The target was a helix-turn-helix transcriptional regulator from Exiguobacterium.

Target sequence: MNDAFLALIEFRRKKSKLTRREVAQRLEVDTSTYYRKESGKTEFTATEIFRVISLLGMEKDVEQQIFLNKGCVKATEEC

Starting nanobody, numbered sequentially along the chain: EVQLVESGGGLVQPGGSLTLSCAASGFTFSLNLMAWYRQAPGKKRELVAFIKIDGSTNYMDSVKGRFTISRDNAKNSVYLQMNSLRAEDTAVYYCAAVQSYNPNNSWGQGTLVTVSS

A model of the two together, with the target as the first chain:
């Protein structure tokens, strides 16, 4: 789990003035499930990560990192 | 290994200013979104500001207009200029590279900022 990235998700959600319930509804997941994922207690799936990024307008925050979802960022290469 | 060394914290009176610095190594600094976080006693760590690789910035609402994040890619450093400090800004401040996948994100020791009269 990456608490720096989860904090960015929370930051962007608050900037968009969205509650966890509103995000969960748009992602079609239970509010409690979303809360556990945003709090780092349960992992987001890859699909959920892409949907959160799109919903919160985070594409340019993490664009280069999305495709390498394995701990290596191609442009920062530390494998 | 990834290393992040925060510095510049201290004791300051309300209305005062501090400049925090973060020296980074162990990754390609210029190709990462960099951010400052803070953690007050009894609270979770929260993102304060971030700066993207293109130089654009974002701030939490409570610090906007008072804090300025900047980076120097030649020195692998990120900075936080904090002005008009308030008691609620008291916290340990940390920098980080924000990555969508890295299960063991690295935190430095942080630098303590205390705003007290």
């Amino acid at each position: 789990m990456n608490d720096a990235f989860l904090a960015l998700i929370e930051f962007r959600r608050k900037k968009s003035k969205l509650t966890r319930r509103e995000v969960a509804q748009r992602l079609e997941v239970d509010t409690s499930t979303y809360y556990r994922k945003e709090s780092g207690k349960t992992e987001f799936t890859a699909t959920e990560i892409f949907r959160v990024i799109s919903l919160l307008g985070m594409e340019k925050d993490v664009e280069q990192q999305i495709f390498l979802n394995k701990g290596c960022v191609k442009a920062t290469e530390e494998c | 290994e990834v290393q992040l060394v925060e510095s510049g914290g201290g004791l300051v009176q309300p209305g005062g200013s501090l400049t925090l610095s973060c020296a980074a190594s162990g990754f390609t600094f210029s190709l990462n979104l960099m951010a400052w976080y803070r953690q007050a006693p009894g609270k979770k760590r929260e993102l304060v500001a971030f700066i993207k690789i293109d130089g654009s910035t974002n701030y939490m609402d409570s610090v906007k207009g008072r804090f300025t994040i900047s980076r120097d890619n030649a020195k692998n450093s990120v900075y936080l200029q904090m002005n008009s400090l308030r008691a609620e800004d008291t916290a340990v401040y940390y920098c980080a590279a924000v990555q969508s996948y890295n299960p063991n994100n690295s935190w430095g020791q942080g630098t303590l900022v205390t705003v007290s009269s």

Every structure and every judgment of binding here came from computation, not from experiment.

## Candidate 1: Q99T

Taken alone, Q99T in CDR3 gave a nanobody predicted to bind about as tightly as its parent, the starting design. Q99 had rested against target Q65 and made a backbone hydrogen bond to target N2, whereas the shorter threonine only grazed these residues and target F5. The glutamine's contacts therefore seemed dispensable, but with nothing gained, the change was not kept.

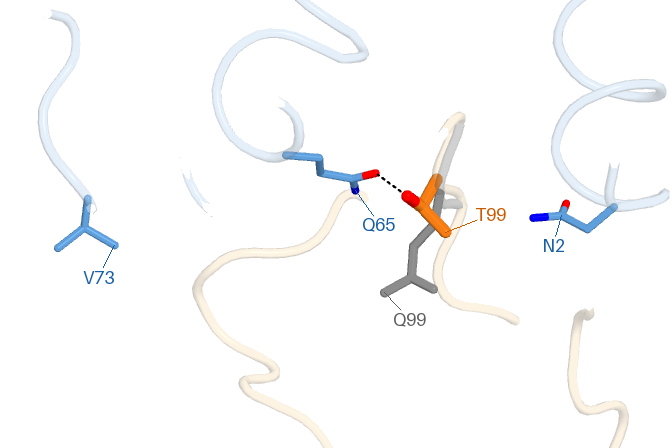
Q99T beside target N2, Q65 and V73, with the old side chain gray, the new one orange and target residues blue. These views use one predicted model apiece and draw its polar contacts as dashes; the text follows the consensus of the predictions, so the two can differ.

## Candidate 2: F50Y and V98L

F50Y in CDR2 and V98L in CDR3 together left the binder about as potent as the parent in prediction. Tyrosine preserved the ring's contacts with target L8 and F11 and exchanged target D61 for R12, to which it hydrogen-bonded. Leucine retained target L8 but lost target F5 and the backbone bond to Q65, from which binder Q99 also withdrew. Gains and losses may have cancelled, and neither change was adopted.

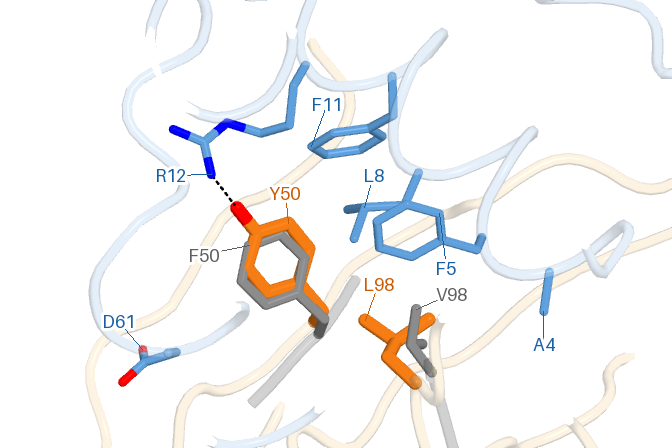
F50Y and V98L among target F5, L8, F11, R12 and D61.

## Candidate 3: N105S

N105S, when placed in the parent's CDR3, left predicted binding about where it was. Asparagine had brushed target N2, D3 and A4, and serine brushed only N2. Neither small polar residue engaged the target firmly in this setting, and the parent was retained.

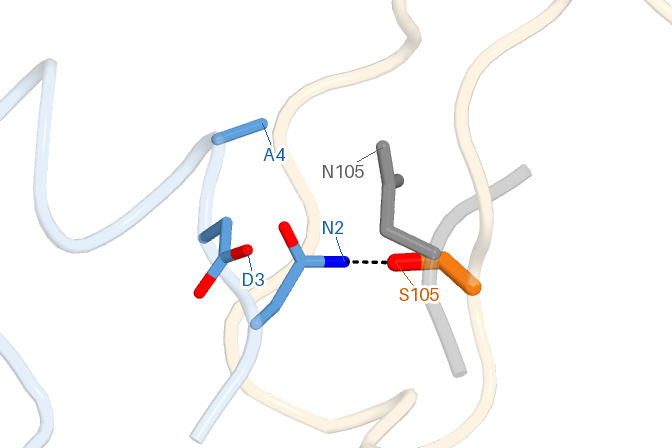
N105S near target N2, D3 and A4.

## Candidate 4: S100V

In the S100V variant, the modelled interaction with the target was strengthened. This CDR3 position kept its contact with target F5 and its backbone hydrogen bond to target Q65, and valine also reached target V62. A branched hydrocarbon probably suited these two nonpolar neighbors better than a hydroxyl, which is costly to remove from water. This candidate became the parent.

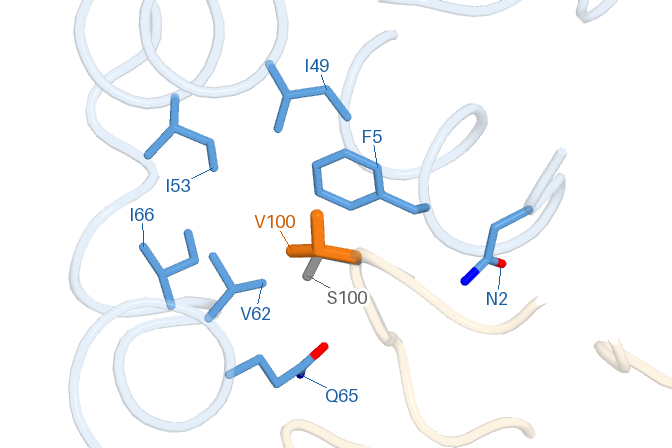
S100V among target F5, I49, I53, V62, Q65 and I66.

## Candidate 5: N58I

On its own, N58I in CDR2 was predicted to make binding far weaker than in the parent. Asparagine had lain against target F11, an aromatic partner that might seem to invite isoleucine. The variant could not be placed reliably on the target, however, so no new contacts were available to explain the loss. N58 stayed.

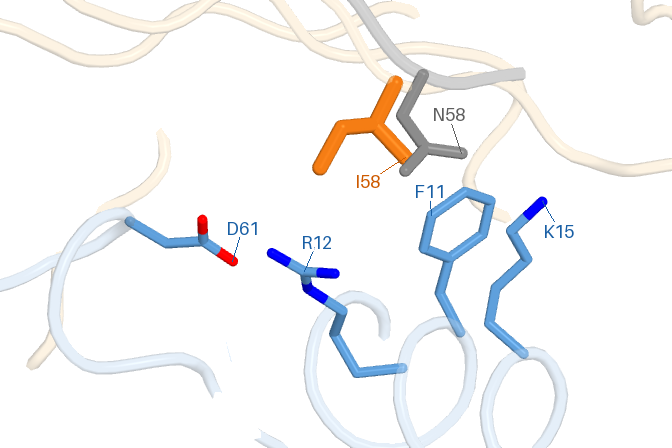
N58I with target F11, R12, K15 and D61.

## Candidate 6: L31S

L31S in CDR1 yielded a binder expected to be roughly as potent as the parent. Leucine and serine alike made only glancing contact with target Q64, which suggested that size and polarity mattered little at this edge of the interface. The change was not carried forward.

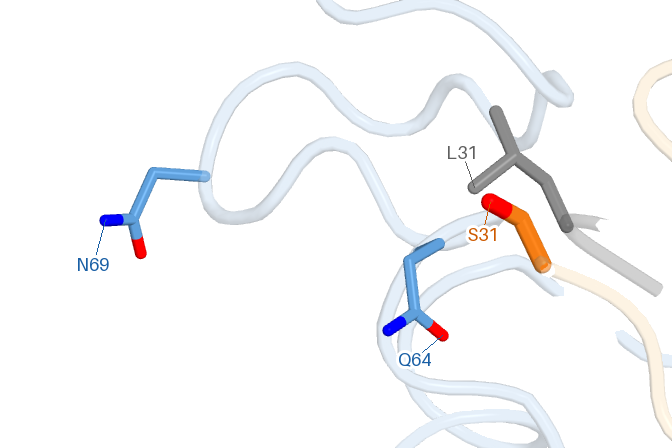
L31S near target Q64 and N69.

## Candidate 7: V98Y

Introduced into the parent, V98Y shifted predicted binding sharply for the worse. The CDR3 valine had nestled against target F5 and L8 while its backbone bonded to target Q65. No dependable complex emerged with tyrosine, and it was discarded. Since leucine had been tolerated in candidate 2, the site may have had room for a modestly larger aliphatic group but not for a rigid ring.

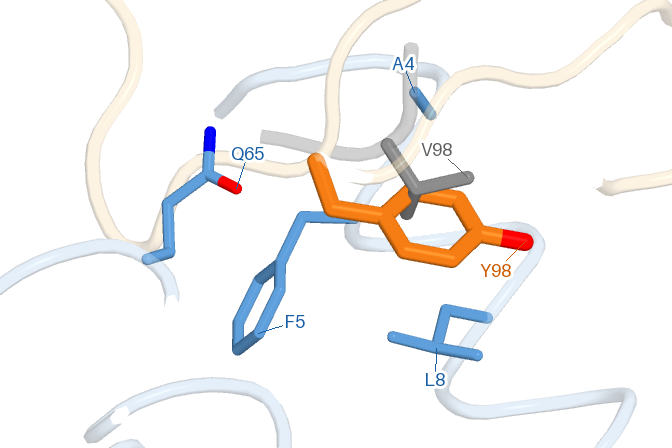
V98Y with target A4, F5, L8 and Q65.

## Candidate 8: Y101W and N105S

With Y101W and N105S together in CDR3, the computed interaction was greatly strengthened. In the parent, Y101 had merely skimmed target Q65. The broader indole of tryptophan lay against target A46, I49, F50 and V73, a nonpolar patch well suited to it.

Where N105 had leaned on target N2, serine formed hydrogen bonds with target N2 and D3 and with the backbone of M1, D3 and A4. Binder V100 also gained a backbone bond to target N2, and binder P103 paired its backbone with those of target M1 and N2. N105S alone had been neutral in an earlier parent, which hinted at a role for tryptophan, but this candidate did not separate the two. Both changes passed into the new parent.

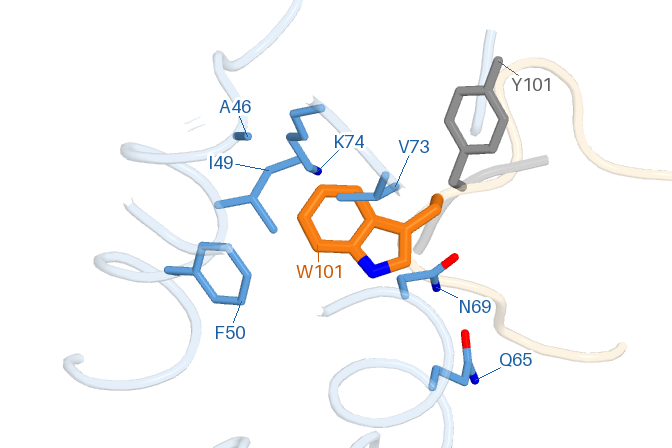
Y101W among target A46, I49, F50, Q65 and V73.

## Candidate 9: L33F

Taken alone, L33F in CDR1 gave a variant expected to bind far less tightly than the parent. Leucine had sat against target D61, and with phenylalanine the binding arrangement became uncertain. The ring may have been too bulky for the site, although no contacts could confirm this. L33 was kept.

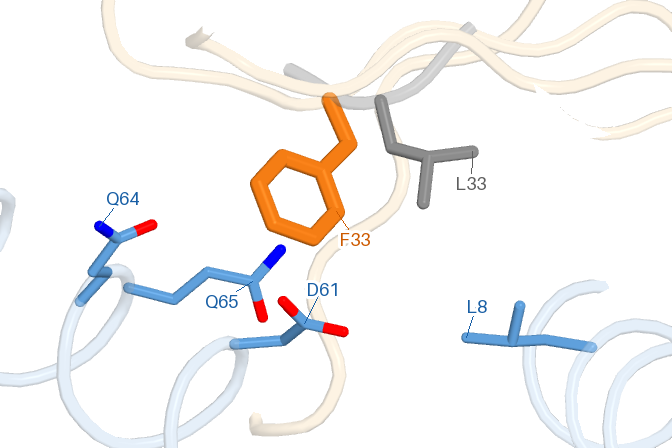
L33F with target L8, D61, Q64 and Q65.

## Candidate 10: I53V

I53V in CDR2 rendered the binder much less potent in prediction and was dropped. Valine still met target Q64, as isoleucine had, so the local contact did not explain the result. Elsewhere, binder L47 parted from target A7, binder F50 from target D61, and binder V100 lost its backbone bond to target N2. Removing a single carbon may have altered how the whole nanobody was seated.

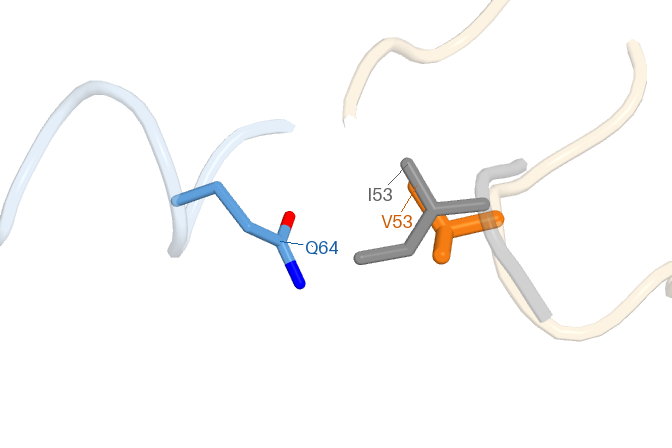
Binder I53V beside target Q64.

## Candidate 11: W101L

W101L, when placed in the parent, shifted modelled binding unfavorably. Leucine held on to target V73 and met target N69, but no longer covered A46, I49 and F50 on the target helix. Hydrophobic character alone was apparently insufficient at this CDR3 position without the reach and flat surface of the indole. Tryptophan remained.

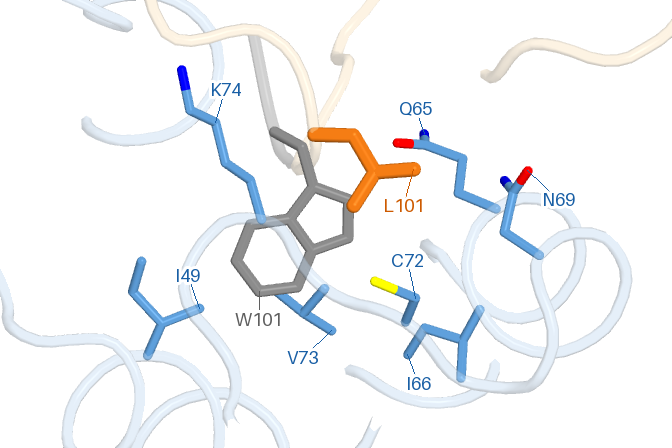
W101L near target I49, I66, N69 and V73.

## Candidate 12: N32H

In the N32H variant, the predicted interaction was weakened. Both residues at this CDR1 position scarcely reached target Q65, and the differences arose elsewhere. Binder F50 moved from target D61 to R12, binder K52 lost its salt bridge with target D61, and the backbone bond from binder V100 to target N2 disappeared. The larger histidine probably acted indirectly, and it was not adopted.

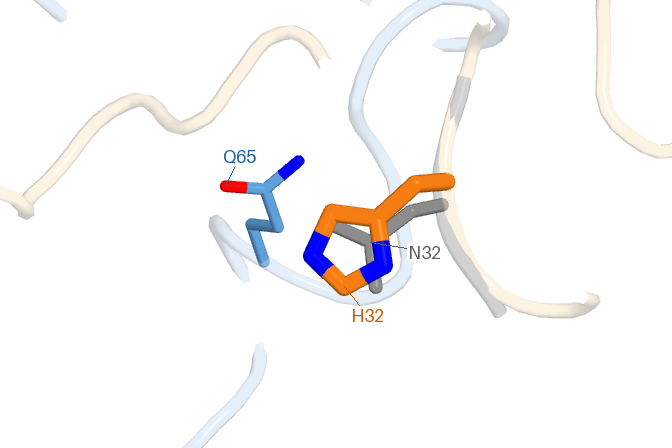
N32H beside target Q65.

## Candidate 13: L31S and Q99F

Taken together, L31S in CDR1 and Q99F in CDR3 were predicted to make binding much weaker than in the parent. S31 gained a backbone hydrogen bond to target Q65. F99 settled among target F5, L8, D61, V62 and Q65, and its backbone bonded to target N69 instead of N2.

Meanwhile, binder V100 lost target F5, binder V98 lost its bond to target Q65, and binder L47 left target A7. The ring may have competed for a surface that its neighbors already served well. The earlier neutrality of L31S fitted this reading without proving it, and neither change was kept.

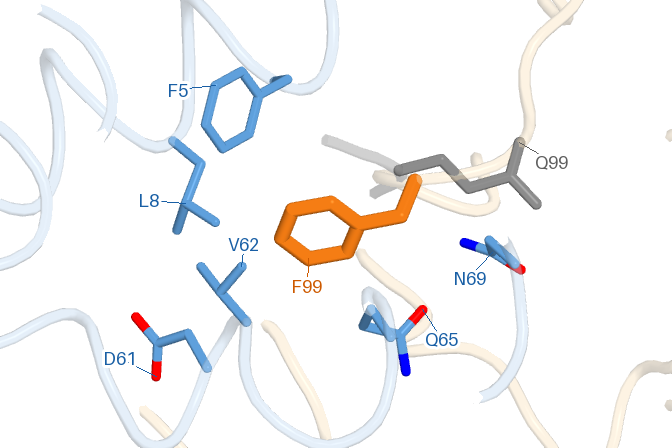
Q99F among target F5, L8, D61, V62, Q65 and N69.

## Candidate 14: P103K

P103K in CDR3 left the binder's expected potency close to that of the parent. Lysine made the same backbone-to-backbone hydrogen bonds with target M1 and N2 as proline had, so the proline ring did not appear essential to this pairing. The parent was unchanged.

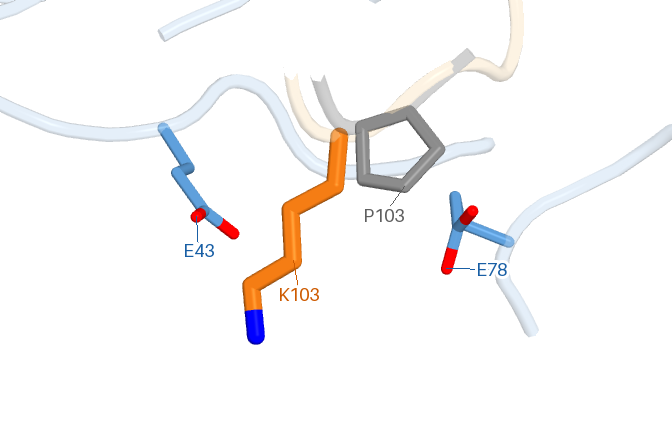
P103K with target E43 and E78.

## Candidate 15: F50Y and P103E

Placed together in the parent, F50Y in CDR2 and P103E in CDR3 moved computed binding steeply downward. Binder F50 had contacted target L8, F11 and D61, and binder P103 had paired with the target's first two residues, but the variant gave no trustworthy complex for comparison. Tyrosine had been tolerated in candidate 2, so suspicion fell on the new negative charge, although glutamate was not tested alone. Both changes were set aside.

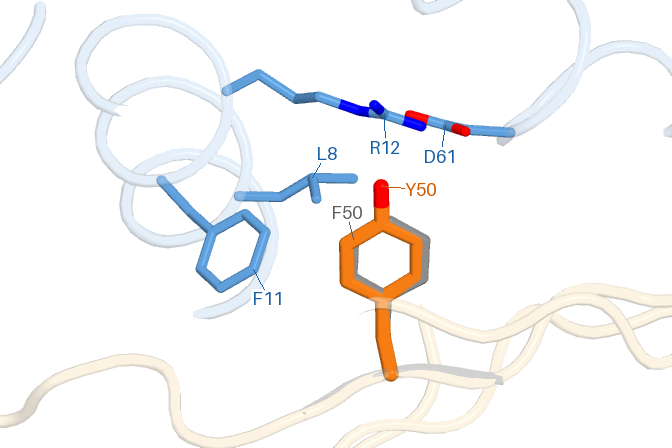
F50Y with target L8, F11, R12 and D61, the variant laid onto the parent's pose.

## Candidate 16: F50I and N102S

In the variant carrying F50I in CDR2 and N102S in CDR3, the modelled interaction was largely preserved. Isoleucine lost target F11 and only lightly touched target L8, R12 and D61, while S102 maintained the backbone bond to target N2. The salt bridge from binder K52 to target D61 vanished, but binder R45 formed one with target D3, and binder N58 hydrogen-bonded to target R12. These polar gains may have offset the losses. Neither change was retained.

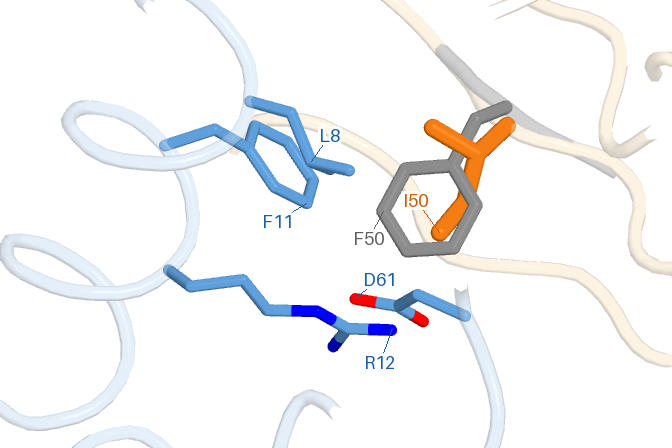
F50I among target L8, F11, R12 and D61.

## Candidate 17: W101S

By itself, W101S in CDR3 gave a variant predicted to bind far less tightly than the parent. Serine abandoned the nonpolar patch and only grazed target N69. Binder V100 and N102 also lost their backbone bonds to target N2, as did binder P103 to target M1. The penalty exceeded that for leucine, suggesting that a large nonpolar side chain both covered the target and steadied the loop. W101 stayed.

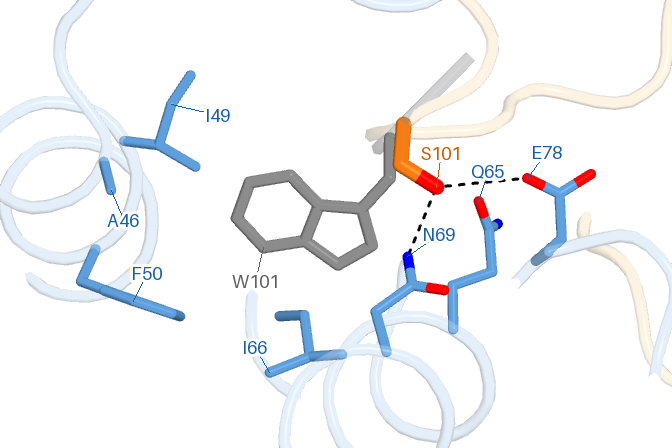
W101S near target A46, I49, F50 and N69.

## Candidate 18: P103V

P103V in CDR3 rendered the binder far less potent in the prediction and was not kept. Backbone pairing with target M1 and N2 dwindled to faint contact. Binder V100 lost its bond to target N2, binder W101 left target A46, and binder F50 left target D61. Because lysine had been tolerated, valine's branching next to the backbone may have disfavored the loop shape needed for pairing.

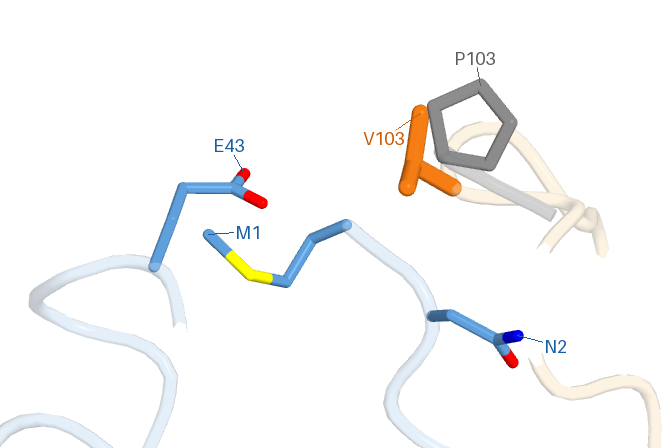
P103V with target M1, N2 and E43.

## The final design

The best design was candidate 8, which carried S100V, Y101W and N105S. It was predicted to bind far better than the starting nanobody, and its interface was modelled with confidence.

Final sequence: EVQLVESGGGLVQPGGSLTLSCAASGFTFSLNLMAWYRQAPGKKRELVAFIKIDGSTNYMDSVKGRFTISRDNAKNSVYLQMNSLRAEDTAVYYCAAVQVWNPNSSWGQGTLVTVSS

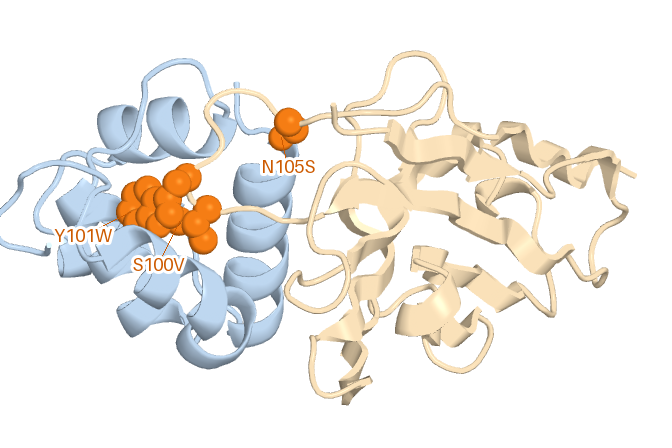
The final complex, with the target pale blue, the binder pale orange and the side chains changed by S100V, Y101W and N105S as orange spheres.

## What the predictions favored

The predictions favored a CDR3 that combined nonpolar packing with hydrogen bonds to the target's N-terminus. Compact valines at binder positions 98 and 100 covered target F5, L8 and V62, while tryptophan at 101 spanned target A46, I49, F50 and V73. The loop backbone and a small polar serine at 105 held target residues M1 to A4, with either proline or lysine serving at binder position 103.

Around this loop, binder Y37, L47, F50 and W107 presented aromatic or aliphatic surfaces to the target helix running through A4, A7, L8 and F11. Binder K44, K52 and D61 formed salt bridges with target E10, D61 and K15, respectively. Binder N32, L33, I53 and N58 were best left alone, judging by the one replacement tried at each.

The predictions disfavored aromatic rings at binder positions 33 and 98, leucine or serine at 101, and valine at 103, as well as the pairs containing Q99F or P103E. Added contacts accompanied better predicted binding when the existing packing and backbone hydrogen bonds survived alongside them.